# A nanobody against ribosomal protein uL22

The target is uL22, a protein of the bacterial large ribosomal subunit: MVSAGRAVAKYIKTSPYKMRKVIDLIRGKDVNLALGLLENVEKRSRIYLIRALKSAIASAKQGGKVKQDDLFIWKITADDGPTMRRYKAAAMGRATMIRKRTSHITIELGRTETPKIGKK

The starting binder is a nanobody (VHH) of 123 residues: EVQLVESGGGVVQPGGSLRLSCAASGFTVSDHRMYWYRQAAGIERELIASINQSGRIHYVDSVKGRFTISRDNSENTMYLQMNSLRAEDTGLYYCTALLWPKGSLYGEGELYWGQGTLVTVSS

Predicted complex (target, then binder):
Amino acid sequence: MVSAGRAVAKYIKTSPYKMRKVIDLIRGKDVNLALGLLENVEKRSRIYLIRALKSAIASAKQGGKVKQDDLFIWKITADDGPTMRRYKAAAMGRATMIRKRTSHITIELGRTETPKIGKK
Amino acid sequence: EVQLVESGGGVVQPGGSLRLSCAASGFTVSDHRMYWYRQAAGIERELIASINQSGRIHYVDSVKGRFTISRDNSENTMYLQMNSLRAEDTGLYYCTALLWPKGSLYGEGELYWGQGTLVTVSS
């Protein structure tokens, strides 16, 4: 499938579980509606998703005469990224290991004529 | 289960009007992008009109000003009002919906099609 615009955001410091909950709200929505819906979600997911969505929109407008009003979220997924190890100071000179999950987000945008499918 | 059933096609004189209906089941029409396509004999299906979740509408130039797409959420039905019909409007008209089925498509949309309703514009 050729998308109208695409963005990938890697190593997002939010778990895939939390990201998928927000992604479910915007999957399939027009980009302007999706941007508005994201204003009402928790701050960390909002920042990452708005940034990625704006990057996908900019990708769609590159080199073409594609209007933002004609774009919608055709595909959006959150995949597991690596689990990062962090250490914080503990009593008596020791350190406690903590694990931070990360996510990779993929966004692909479609246009009104996309997808052009003969599927059933 | 998802179903789309078109109706309202028929034979009409040039300059006449028809209203097509698309009754949907298995999903809510206002929650999805929906489209009207048409197919003349020997030609690929062409998109003619679309409506998104917020009610934003697009028409191709050949029907702009003559066709009006709408939805009735209480009847879960999409409509296409066709005025000033021309011979070149003859064809099989399909409604479609863009859905995201659970599970197997990894977040990609899928078009679901009705059976089509025939519109013939002739003297």

The site centres on a target strand bearing the aromatic residues F72 and W74. Around them lie a loop running from R27 to D30, the acidic helical residues D69 and D70, and a stretch near the C-terminus that includes T112, E113 and P115. In the starting model, the nanobody's CDR3 covers the aromatics, CDR1 reaches target D30, F72 and T112, and CDR2 meets target G28, D30, D69 and T112.

Residues are numbered sequentially along each chain, without an antibody numbering scheme. All structures and binding outcomes here are computational estimates, and none has been measured. Each step makes one substitution in the incumbent, the best design so far, and is judged against it.

## 1. N52->T

Binder N52, in CDR2, lies against target D30 and forms a hydrogen bond with it. With threonine in its place, the design ranks about the same, and the starting sequence remains the incumbent. T52 reproduces both the contact and the bond, which suggests that either small polar side chain can serve this carboxylate.

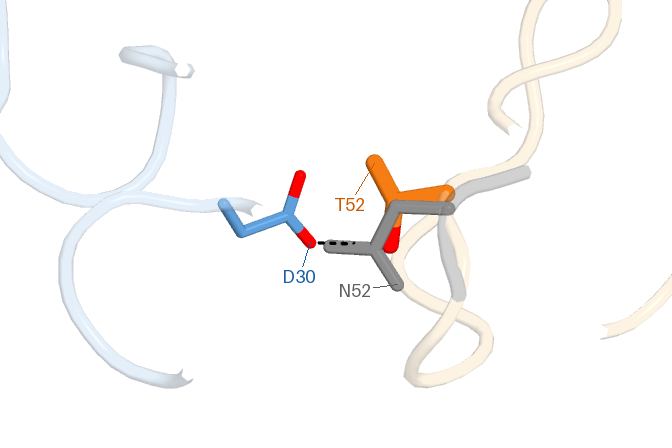
N52->T beside target D30, with the old side chain in gray, the new one in orange and target residues in blue. Here and below, any dashes link polar atoms that lie close in one sampled model; a bond that most other predictions lack is treated as absent in the text.

## 2. G107->A

Binder G107, in CDR3, only grazes target R27 and the stretch from W74 to T77. Alanine leaves predicted binding essentially unchanged and is not adopted. It is just as loosely associated with the same residues, so the added methyl group appears to find room but little to bury itself against.

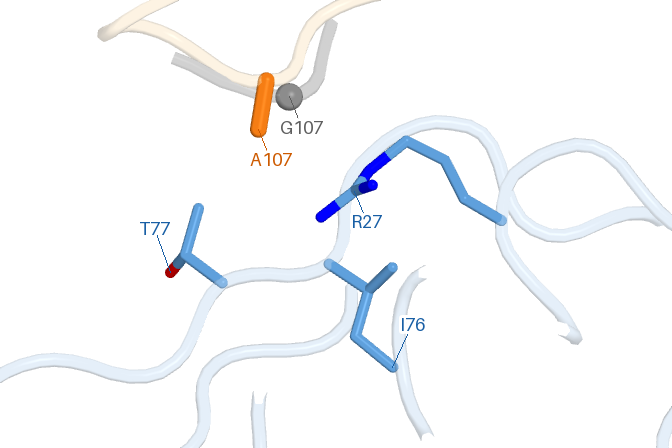
G107->A with target R27, I76 and T77.

## 3. G109->T

Further along CDR3, G109 makes a main-chain hydrogen bond with the backbone of target W74. The threonine variant is predicted to bind worse, so glycine stays. The complex cannot be modelled reliably, which leaves the new contacts unknown. Threonine may disturb the close approach of the two backbones, though this is conjecture.

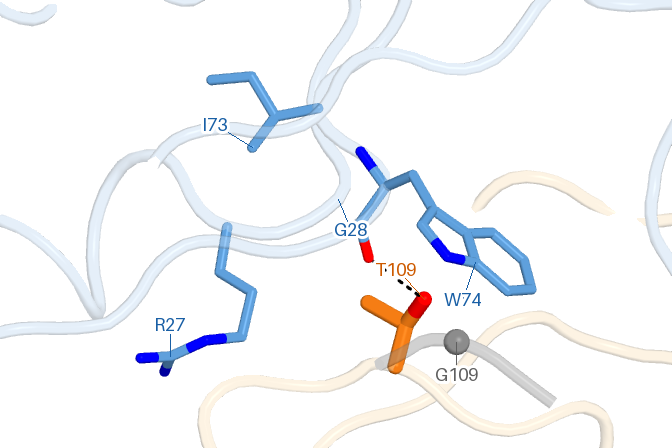
G109->T with target R27, G28, I73 and W74.

## 4. G109->V

Valine now replaces the same glycine, the backbone partner of target W74. This design ranks level with the incumbent, which is retained. V109 keeps the backbone bond and rests against W74, but binder L98 and W100 lose their contacts with that residue, including the hydrogen bond from W100. Gain and loss plausibly cancel. Since valine and threonine have nearly the same shape, bulk alone cannot explain step 3; the hydroxyl may be what suits this aromatic setting poorly.

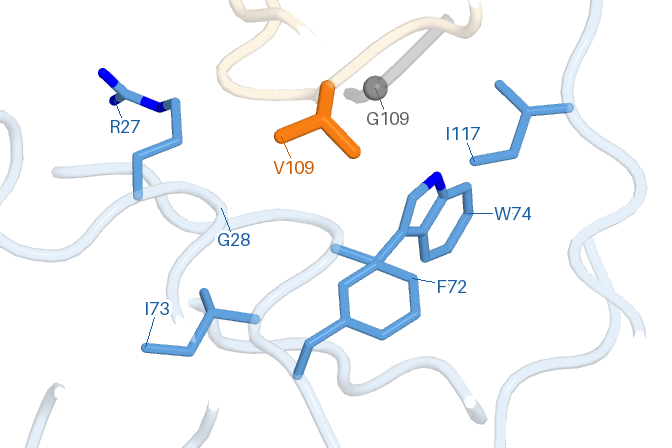
G109->V with target R27, G28, F72, I73, W74 and I117.

## 5. S50->G

Binder S50, in CDR2, has only a glancing contact with target T112. Removing its side chain makes no appreciable difference to the ranking, and the incumbent stands. G50 has no consistent partner on the target, and the serine seems to contribute little to recognition.

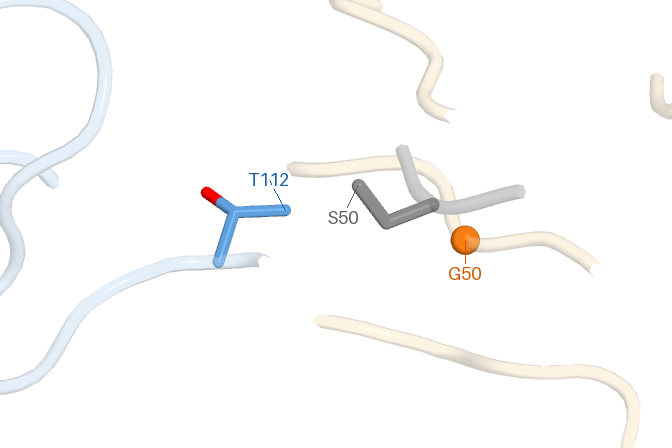
S50->G near target T112.

## 6. E110->V

Binder E110 sits in CDR3 without any persistent target contact. The valine variant is predicted to bind more tightly and becomes the incumbent. V110 lies against target K120, while binder R33 loses its hydrogen bond to target T112 and binder N52 loses its packing against target D30. Lysine has a long hydrocarbon stem, and a nonpolar contact with it may be worth more than a glutamate that forms no lasting ion pair.

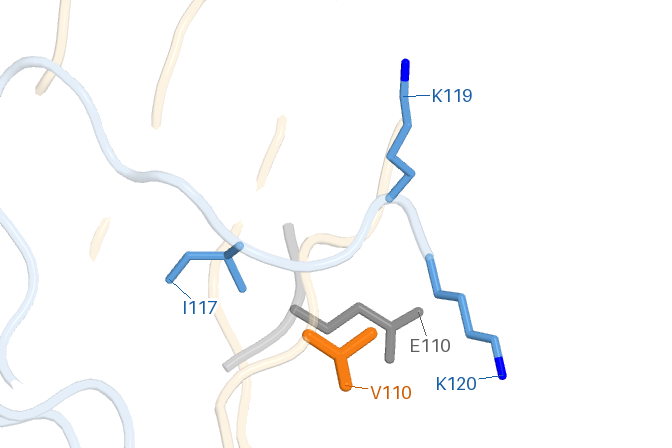
E110->V with target I117, K119 and K120.

## 7. H58->N

In CDR2, H58 rests against target T112. Asparagine ranks neither better nor worse and is not carried forward. N58 still meets T112, although the nanobody shifts on the target. Binder N52 regains its packing against target D30, binder E108 forms a salt bridge with target K75, and binder R56 loses a hydrogen bond to the backbone of target D69. The two arrangements appear to be of similar worth.

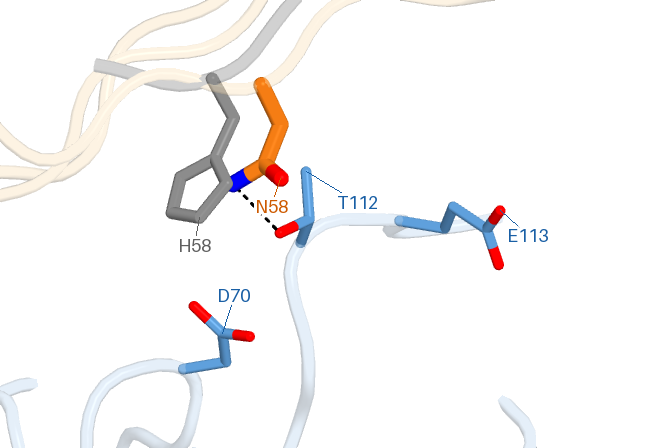
H58->N with target D70, T112 and E113.

## 8. Y112->D

Binder Y112, at the end of CDR3, makes no sustained contact with uL22. With aspartate here the design ranks worse and is set aside. No dependable binding geometry emerges, and the tyrosine's contacts do not explain the loss. The ring may support the conformation of CDR3, or the added charge may be unfavorable.

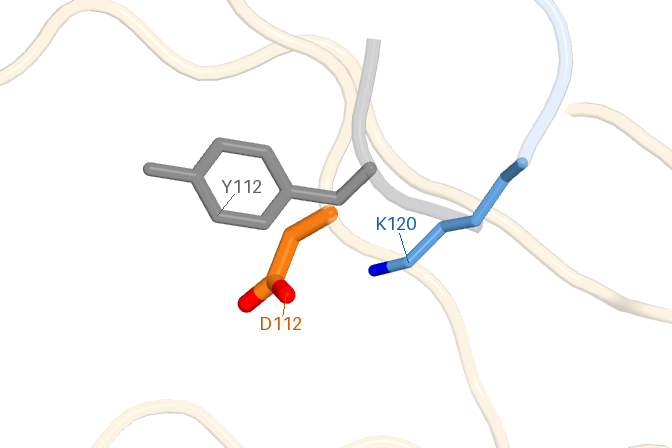
Binder Y112->D with target K120.

## 9. H58->Y

This substitution puts a larger ring in place of binder H58, the neighbor of target T112. Predicted binding is about the same, so histidine is kept. Y58 lies against target E113 instead, apparently exchanging one contact for another of comparable value.

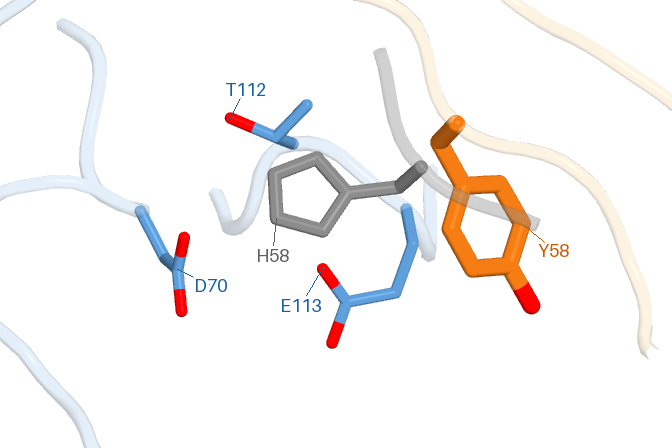
H58->Y with target D70, T112 and E113.

## 10. W100->F

In the incumbent, W100 of CDR3 spans target R27, G28 and W74 and forms a hydrogen bond to the W74 backbone. The phenylalanine variant is predicted to bind more weakly and is dropped. Its placement on the target is uncertain. Phenylalanine is smaller and lacks the indole NH, so the likely cost is reduced surface coverage, the missing hydrogen bond, or both.

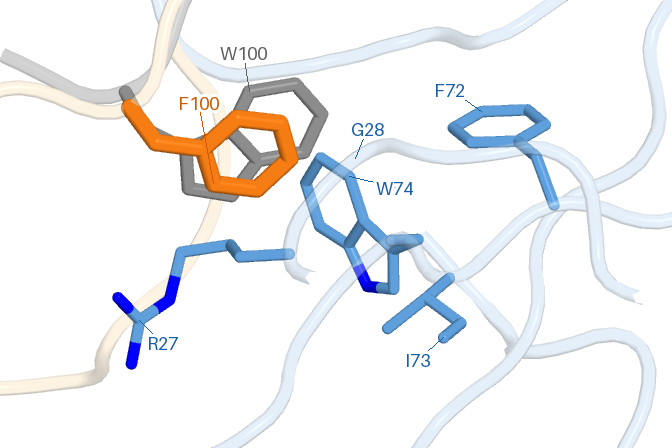
W100->F with target R27, G28, F72, I73 and W74.

## 11. L98->W

Binder L98, also in CDR3, sits against the ring of target F72. Tryptophan ranks worse, leaving leucine in place. The variant yields no trustworthy model of the complex. One reasonable inference is that the space beside F72 fits a leucine but cannot readily take a broad, rigid indole.

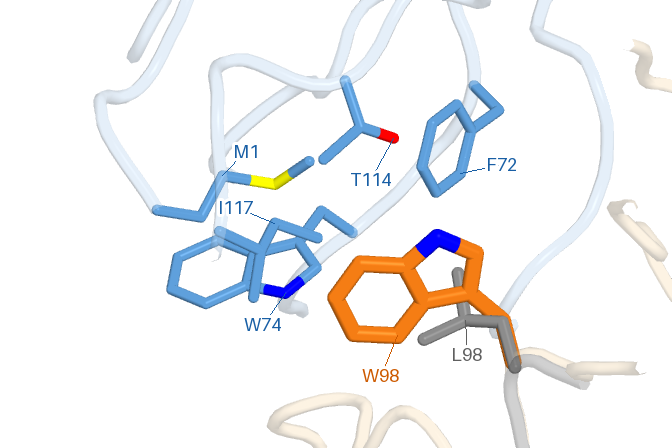
L98->W with target M1, F72, W74, T114 and I117.

## 12. Y106->Q

Y106 of CDR3 just brushes target T77. Exchanging it for glutamine leaves the ranking much as it is, and the incumbent is unchanged. Q106 skims target K75 and T77, while binder framework residue R45 comes near the similarly charged target K120. The aromatic ring seems dispensable at this edge of the interface.

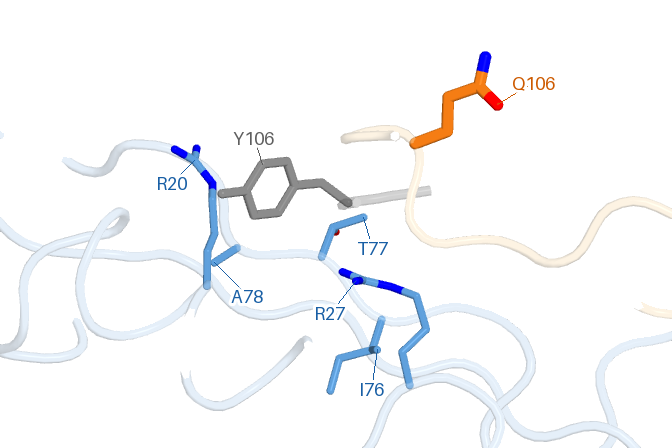
Y106->Q with target R20, R27, I76, T77 and A78.

## 13. H58->S

Serine shortens the side chain at binder position 58, where histidine contacts target T112. The design is predicted to bind worse and is not retained. Its contacts cannot be assigned with confidence. Because asparagine and tyrosine are both tolerated, the position may need enough length to reach target T112 or E113 more than it needs a particular functional group.

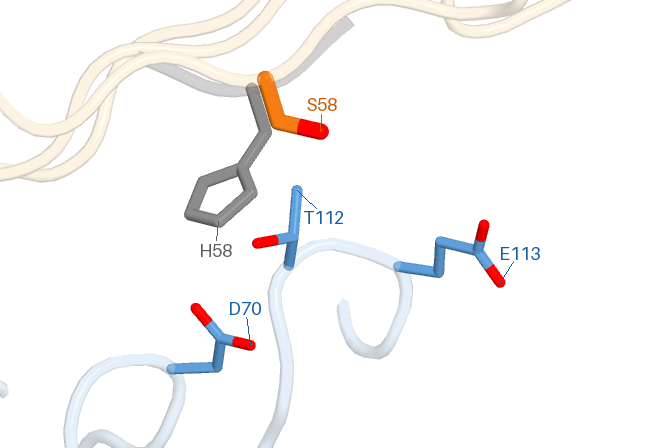
H58->S with target D70, T112 and E113.

## 14. R33->S

Binder R33, in CDR1, forms a salt bridge with target D30 and leans against target F72. The serine variant ranks far worse, and the incumbent holds. No reliable pose is obtained. Serine removes both the charge and the long aliphatic stem, so this step alone cannot say which matters more.

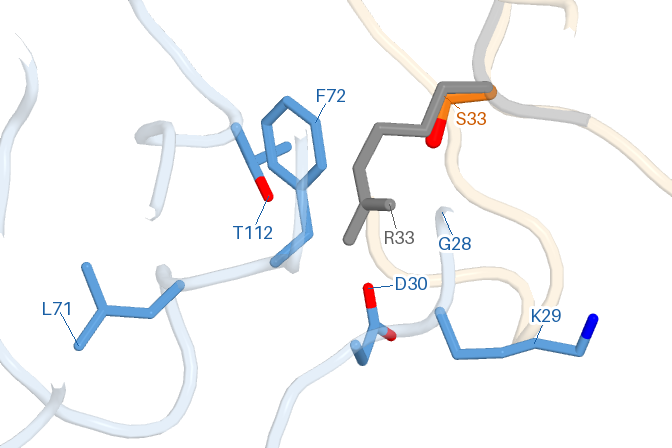
R33->S laid onto the incumbent's pose, with target G28, K29, D30, L71, F72 and T112.

## 15. R33->L

Leucine replaces the same arginine, with its salt bridge to target D30 and its contact with target F72. This design is predicted to bind better and becomes the incumbent, carrying V110 with it.

Binder L33 nestles against target F72 and T112. Nearby, binder Y35 gains a hydrogen bond to the T112 backbone, and binder N52 and Q53 settle against target D30 and K29, respectively. The binder gives up the hydrogen bond from N52 to target D30, the contact of H58 with target T112, and the backbone bond from G109 to target W74. Read alongside serine, the result suggests that nonpolar bulk against F72 matters more here than the salt bridge.

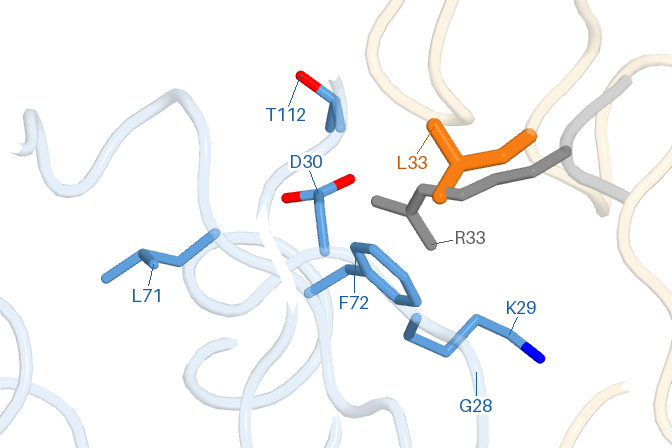
R33->L with target G28, K29, D30, L71, F72 and T112.

## 16. R56->W

R56 of CDR2 lies against target D69 and forms salt bridges with D69 and D70, but it is also close to the positive charge of target K67. Tryptophan ranks better, and it joins L33 and V110 in a new incumbent.

W56 spreads across target D69, D70 and E113. Binder N52 gains a hydrogen bond to the D69 backbone, and the backbone of binder S54 bonds to target D30. Binder H58 loses a hydrogen bond to target D70, and binder E108 parts from target K75. Broader packing and relief of repulsion from K67 probably outweigh the lost salt bridges, which are often worth little when water competes for the charges.

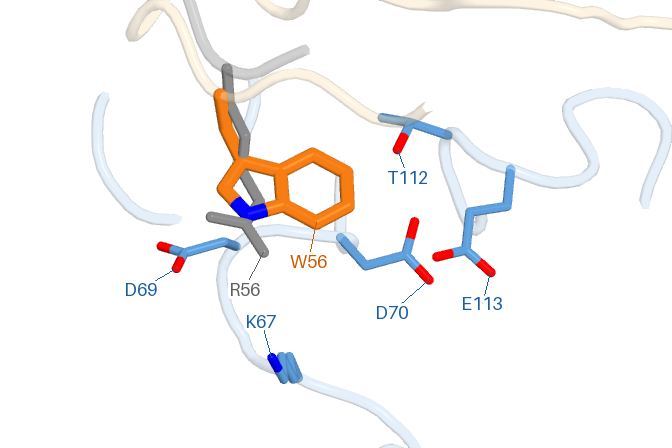
R56->W with target K67, D69, D70, T112 and E113.

## 17. L98->Q

Binder L98 now touches both target F72 and W74. With glutamine, the design is predicted to bind far more weakly, so leucine remains. The modelled complex is too uncertain to read contacts from. Glutamine is close to leucine in size, which points to polarity as the likely problem: an amide between these rings would shed water with little compensation. Together with step 11, this suggests that both size and nonpolar character count.

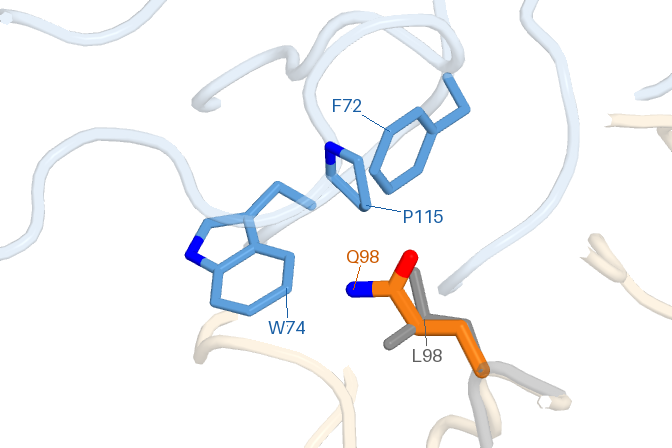
L98->Q laid onto the incumbent's pose, with target F72, W74 and P115.

## 18. Y35->E

Y35 of CDR1 lies against target T112 and P115. Glutamate ranks far worse and is not adopted. No convincing docked arrangement is found. An aromatic face is a good partner for a proline ring, and glutamate probably forfeits that packing while bringing a negative charge toward the loop that carries target E113.

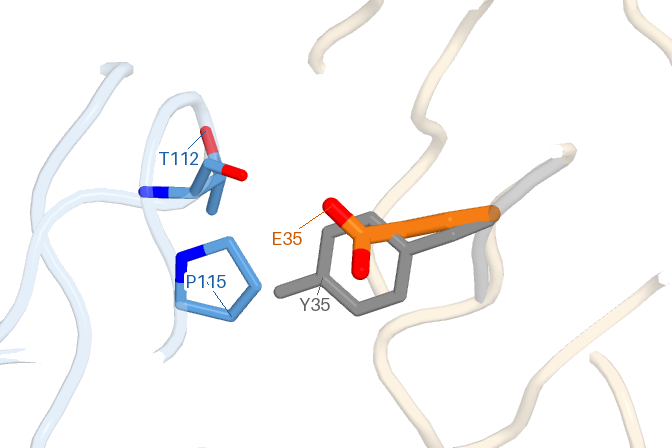
Y35->E laid onto the incumbent's pose, with target T112 and P115.

## The resulting design

The best design overall is the incumbent from step 16, which combines E110->V, R33->L and R56->W. It ranks far better than the start, and its predicted interface is of moderate confidence.

Its sequence is: EVQLVESGGGVVQPGGSLRLSCAASGFTVSDHLMYWYRQAAGIERELIASINQSGWIHYVDSVKGRFTISRDNSENTMYLQMNSLRAEDTGLYYCTALLWPKGSLYGEGVLYWGQGTLVTVSS

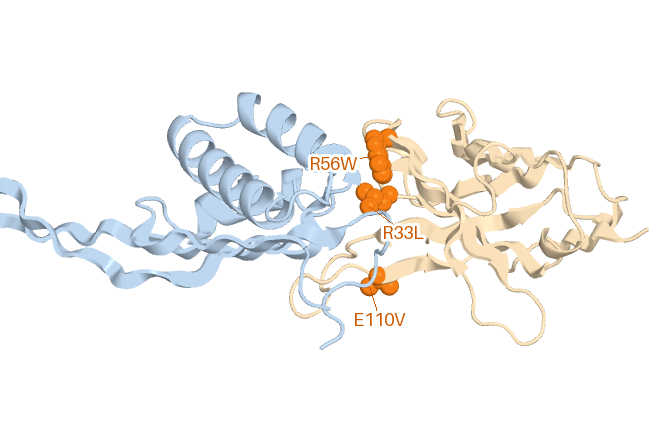
The whole final complex, with uL22 in pale blue, the nanobody in pale orange and the side chains from R33->L, R56->W and E110->V as orange spheres.

## What uL22 asks of a binder

The predictions favor a well-fitted nonpolar cover for target F72 and W74. Leucines at binder positions 33 and 98 supply it together with W100, which also reaches target R27 and G28 and bonds to the W74 backbone. Beside this core, the models favor tyrosine at binder position 35 against target T112 and P115, tryptophan at 56 across target D69, D70 and E113, and valine over glutamate at 110. Acidic target residues need not be met with positive charge, since uncharged side chains outrank arginine at both 33 and 56.

Polar residues complete the modelled interface, with binder N52, Q53 and S54 gathered around target D30 and binder H58 bonded to target E113. In the backgrounds tested, positions 50, 52, 106 and 107 each accept a substitution with little effect, as does 58 when the side chain is asparagine or tyrosine.

The predictions argue against shrinking binder position 33 or 58 to serine, reducing W100 to phenylalanine, placing a polar or much larger residue at 98, and putting threonine at 109. They also disfavor acidic replacements for binder Y35 and Y112, even though the latter has no lasting contact with the target.